Scientist: The target is a PF04237 family protein from Leptospira, with the sequence: MIQIHTNNPLFEPVRQFCLSLPFVTEDIKWEKDLVFSVHNKMFYVTMTEEPFTLSFKCSPQDAELLVQKKGIIPAPYLARYDWVQCENLKTLSFKELQKRIQNSYQLVWDKLPAKLKKVNQ

The starting minibinder is: SKEAERLLKEAKKKLKEAVKEGKEKGYSDEETIEKMREAVKEVFKGTGQEVEAVKLFDFFASALDYDYEKIIEDTLDLLRQYLKKLEQ

Colleague: All structures and outcomes here come from computation, and none has been measured.

Scientist: What does A61M do in the binder's helix 3?

Colleague: It ranks lower than the start. Either residue hydrogen-bonds to target K41 through its backbone, so the longer side chain adds nothing there. Binder D74 gains packing against target Y81, but binder D58 loses its hydrogen bond to target W30.

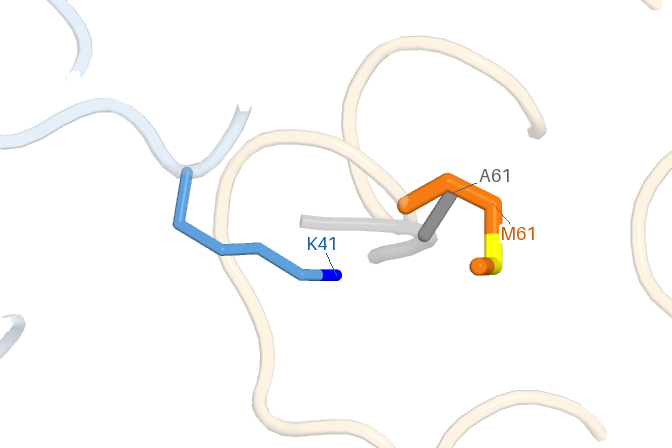
A61M beside target K41, with the old side chain gray, the new one orange and target residues blue. In every panel, a dashed line is a polar contact in that particular model; the text follows the consensus of the predictions, so the two can differ.

Scientist: And L56I, on the same helix?

Colleague: The modelled interaction gets much stronger, and this becomes the working design. Both side chains rest against target Y77, so the contacts don't explain the gain. Isoleucine branches closer to the backbone and may fit the ring better.

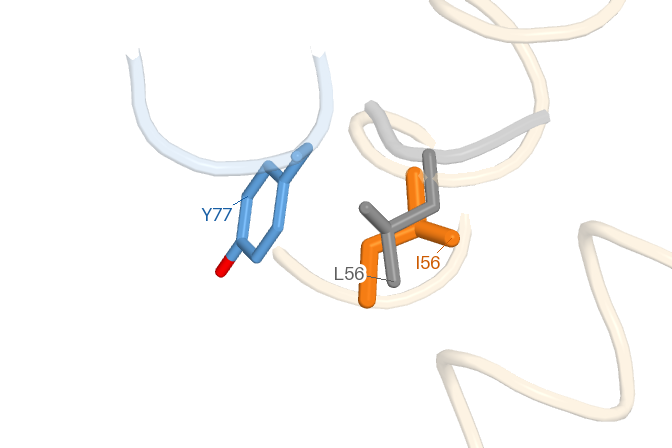
L56I with target Y77.

Scientist: How does S62V fare?

Colleague: It comes out far behind in the prediction. Valine still touches target M42, but has no hydroxyl to keep serine's hydrogen bond to that residue's backbone. Binder A63 also loses contact with target Y81.

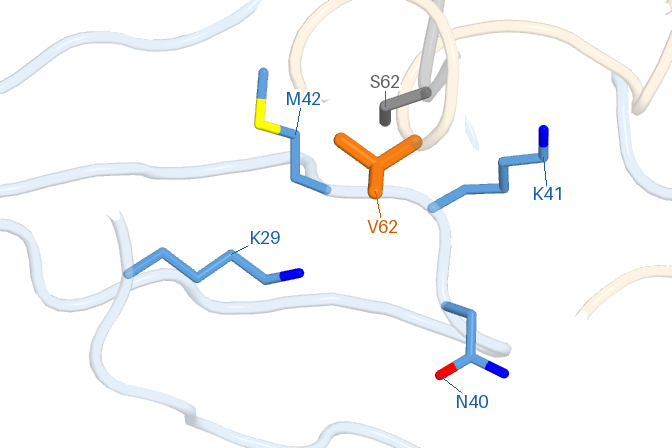
S62V with target K29, N40, K41 and M42.

Scientist: What about S62Y?

Colleague: That also ranks far lower, so S62 stays. Tyrosine reaches target K29, N40 and M42, and a bond between backbones replaces serine's side-chain bond to M42. However, binder V51 leaves target W30 and E31, and binder A63 leaves target Y81. Both variants suggest that this site suits a small polar side chain.

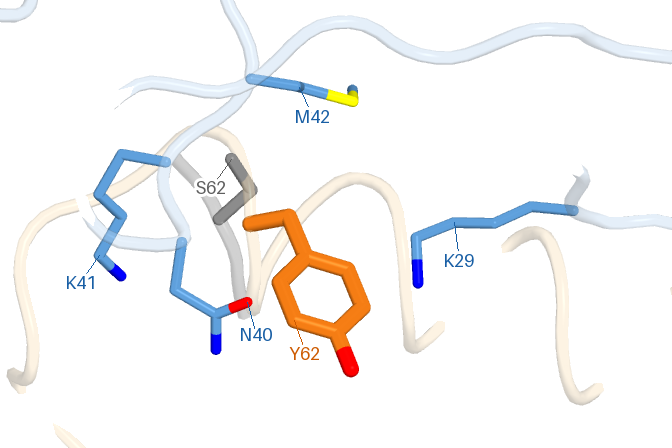
S62Y with target K29, N40, K41 and M42.

Scientist: What happens with D58E, a turn earlier in the helix?

Colleague: It is predicted to be harmful. Aspartate lies against target W30 and hydrogen-bonds to it, whereas glutamate only grazes it. The binder shifts, making some new contacts but losing V51's packing and the hydrogen bond from its E52 to target Y77. Since the charge is unchanged, length is the likely problem.

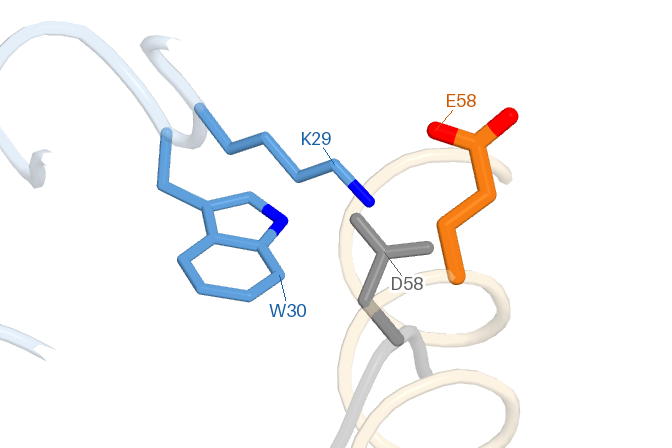
D58E near target K29 and W30.

Scientist: And V51K+Y66F together?

Colleague: The modelled interaction gets much weaker. Valine sits against target W30 and E31, while lysine finds no stable partner. In the loop after helix 3, phenylalanine keeps tyrosine's contact with target K41 and adds P113. The binder moves, breaking its K55 salt bridge to target D33 and its E52 contacts with target Y77. Neither change can be blamed separately.

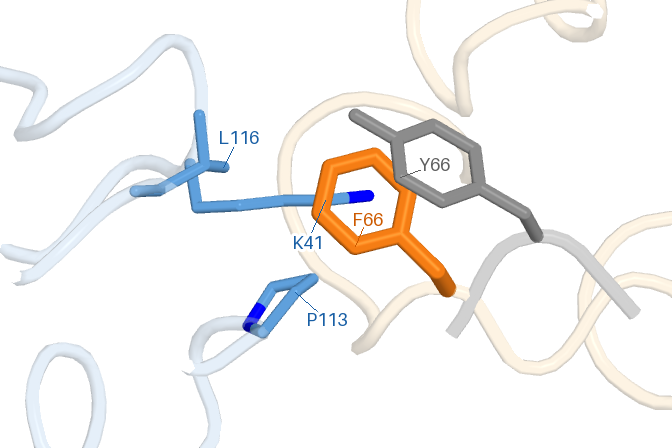
Y66F with target K41, P113 and L116.

Scientist: What does D58A give?

Colleague: A far lower ranking, so D58 stays. Alanine hardly reaches target W30 and cannot supply aspartate's hydrogen bond. As with glutamate, the binder repositions and loses the V51 packing and E52 hydrogen bond. Aspartate's fit to W30 probably helps hold this helix in place.

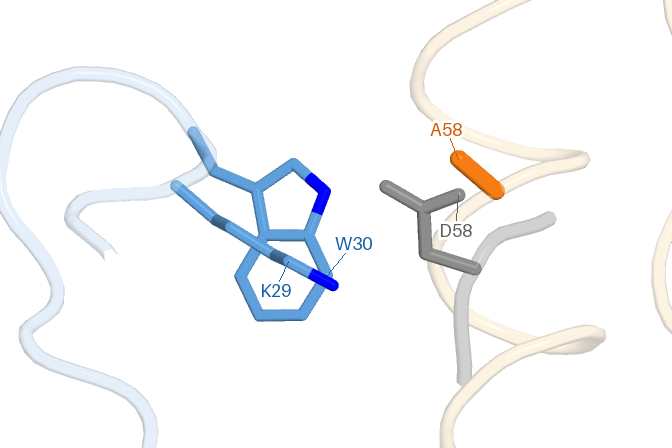
D58A near target K29 and W30.

Scientist: How about V51I+F59M, both in helix 3?

Colleague: The pair comes out ahead in the prediction and joins L56I in the working design. Isoleucine keeps valine's contacts with target W30 and E31. Methionine, like phenylalanine, nestles among target W30, M42, Y77 and L78. Binder K55 now also touches target Y77, and binder F60 reaches target L78 and R80. A flexible methionine might let the helix settle better, though this variant doesn't separate the changes.

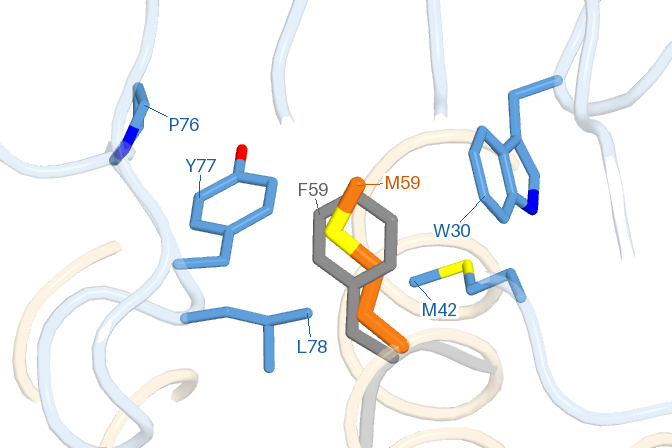
F59M among target W30, M42, Y77 and L78.

Scientist: And M59V?

Colleague: It is predicted to be very harmful. Valine keeps target W30, Y77 and L78 but loses M42, and binder I51 comes off target W30. Despite new contacts elsewhere, the result suggests that position 59 needs reach as well as hydrophobicity.

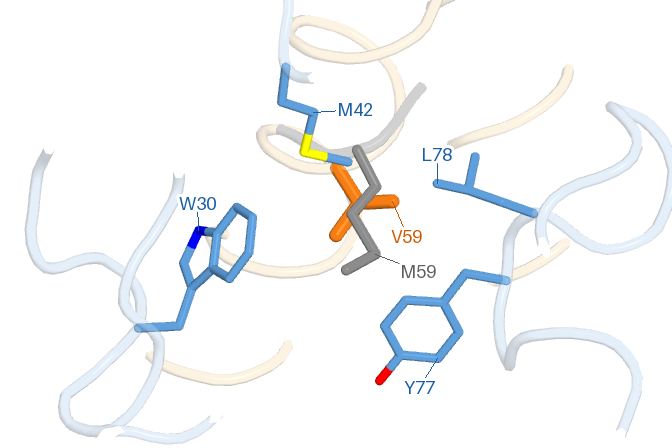
M59V with target W30, M42, Y77 and L78.

Scientist: What about E52D, early in helix 3?

Colleague: The modelled interaction weakens. Glutamate lies along target Y77 and hydrogen-bonds to it. Aspartate has the same charge but is a carbon shorter, and scarcely meets the tyrosine, so reach seems to matter here too.

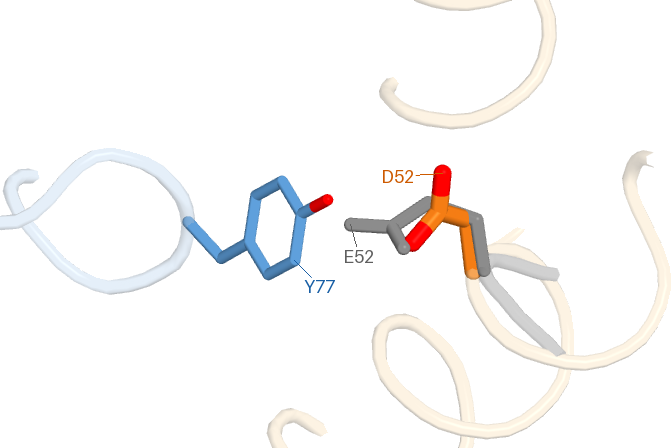
E52D with target Y77.

Scientist: How does E52Q+F60K do?

Colleague: It ranks below the working design. Glutamine preserves the hydrogen bond to target Y77 but not the packing. Lysine still touches target Y81 and bonds to Y77's backbone, but gives up phenylalanine's packing against target L78 and R80 and puts a positive charge beside that arginine. Repulsion or lost packing could be responsible.

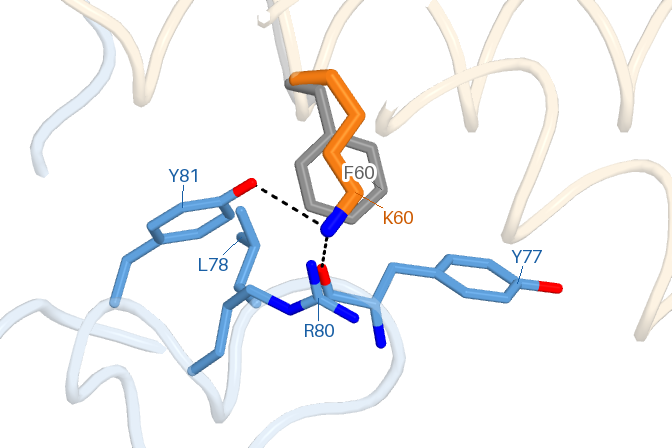
F60K with target Y77, L78, R80 and Y81.

Scientist: And K55L+A61S?

Colleague: That falls far behind in the prediction. Leucine stays against target W30 and adds a backbone hydrogen bond there, but lysine's salt bridge to target D33 and contact with Y77 disappear. Serine retains alanine's backbone bond to target K41. The binder shifts, and its I51 leaves target W30 and E31. The salt bridge is a plausible cause, though A61S may contribute.

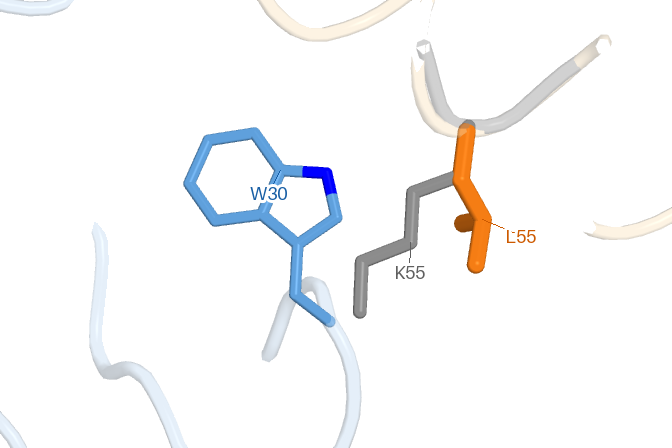
K55L beside target W30, with the old binder overlaid on the new pose.

Scientist: What does K55I do by itself?

Colleague: The modelled interaction becomes much weaker. Isoleucine touches target W30 but cannot pair with D33. Binder I51 again loses its packing, and binder E52 its hydrogen bond to target Y77. Lysine probably suits this spot because its hydrocarbon stem covers the tryptophan while its charged tip meets the aspartate.

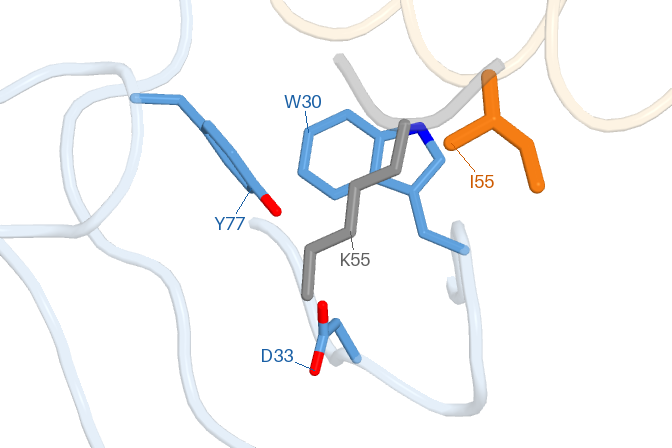
K55I with target W30, D33 and Y77.

Scientist: What about F60V?

Colleague: It is predicted to be helpful and enters the working design. Phenylalanine contacts target L78, R80 and Y81, whereas valine only brushes Y81. The binder's own L78, in helix 4, now meets target R80. The contacts don't readily explain the gain, though the ring may have been crowding this target loop.

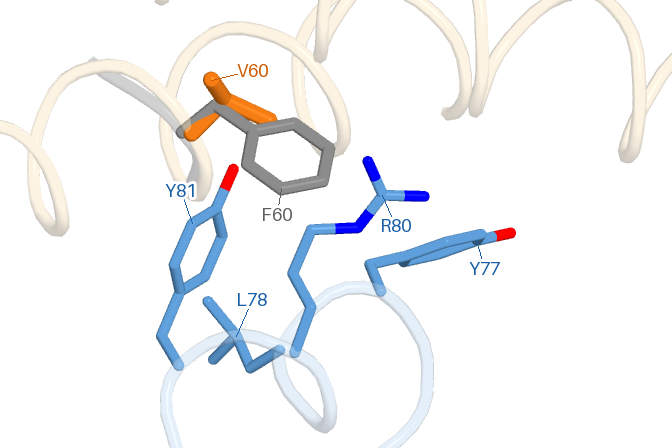
F60V with target Y77, L78, R80 and Y81.

Scientist: And I51V, restoring the starting residue?

Colleague: It ranks about level, and the working design keeps I51. Both side chains lie against target W30 and E31. This hints that F59M supplied the earlier pair's gain, although position 60 has changed since then.

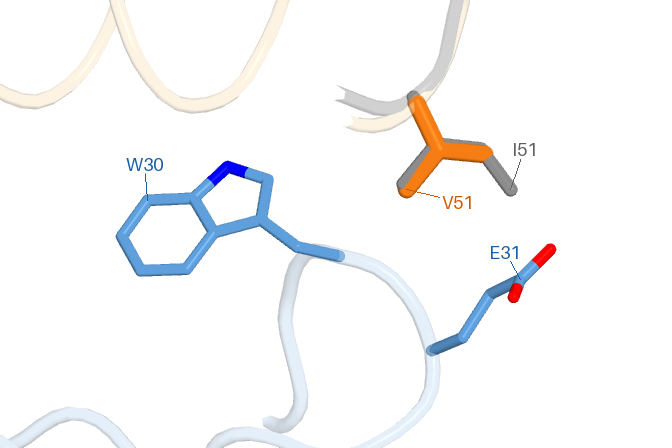
I51V with target W30 and E31.

Scientist: What happens with D65N, in the binder's loop?

Colleague: It is predicted to be harmless but brings no gain, so D65 stays. A salt bridge with target K111 gives way to a hydrogen bond to that residue's backbone, apparently an even trade.

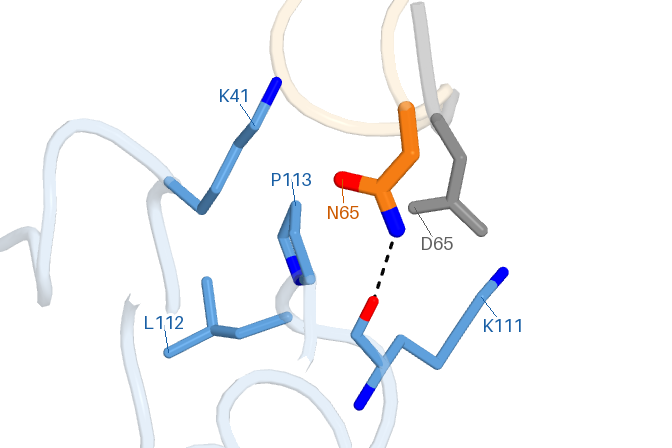
D65N near target K41, K111, L112 and P113.

Scientist: How does K55V+Y66W fare?

Colleague: It comes out behind in the prediction and is not kept. Tryptophan extends tyrosine's contact with target K41 to P113 and L116. Valine still touches target W30 but loses the D33 salt bridge. Binder I51 loses its packing, and binder S62 bonds to target M42 through its backbone instead of its hydroxyl. This fits the other K55 replacements, but the effect of Y66W alone is unknown.

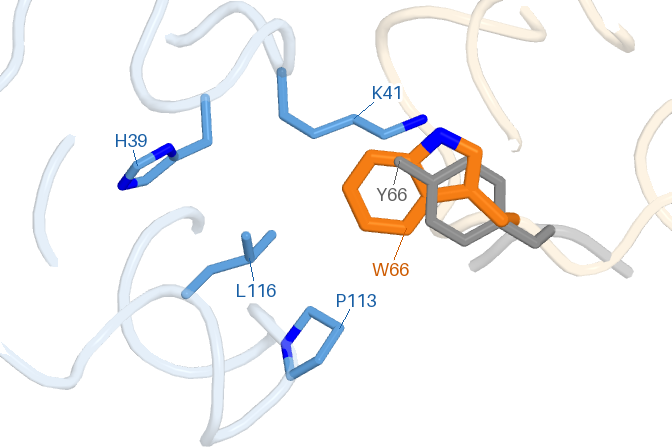
Y66W with target H39, K41, P113 and L116.

Scientist: Which design ranks highest overall?

Colleague: The one carrying V51I+L56I+F59M+F60V, which ranks far above the start and has a confidently predicted interface. Its sequence is: SKEAERLLKEAKKKLKEAVKEGKEKGYSDEETIEKMREAVKEVFKGTGQEIEAVKIFDMVASALDYDYEKIIEDTLDLLRQYLKKLEQ

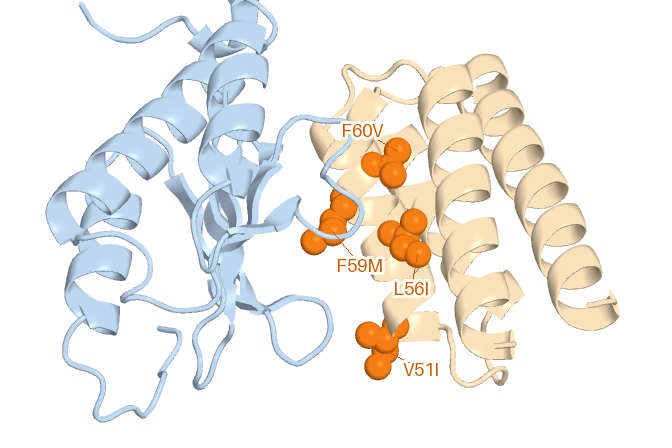
The final complex, with the target pale blue, the binder pale orange and side chains that differ from the start as orange spheres.

Scientist: So what does this target want from a binder?

Colleague: The predictions favor a helix presenting well-fitted hydrophobic side chains to target W30, M42, Y77 and L78. On the binder, that means isoleucine at 56, a long, flexible methionine at 59, and valine or isoleucine at 51. At 60, valine is preferred to phenylalanine despite touching less.

Around these, they favor polar groups of particular lengths: binder E52 for target Y77, binder K55 for target D33, binder D58 for target W30, and binder S62 for the backbone of target M42. Position 65 accepts aspartate or asparagine. In helix 4, binder D74 and D77 form salt bridges with target R80, though no variant tests them.

The predictions argue against replacing K55 with a hydrophobic residue, shortening 52 or 59, resizing D58, or enlarging 61 or 62. Lysine at 51 or 60 is also suspect, though each appears only alongside another change.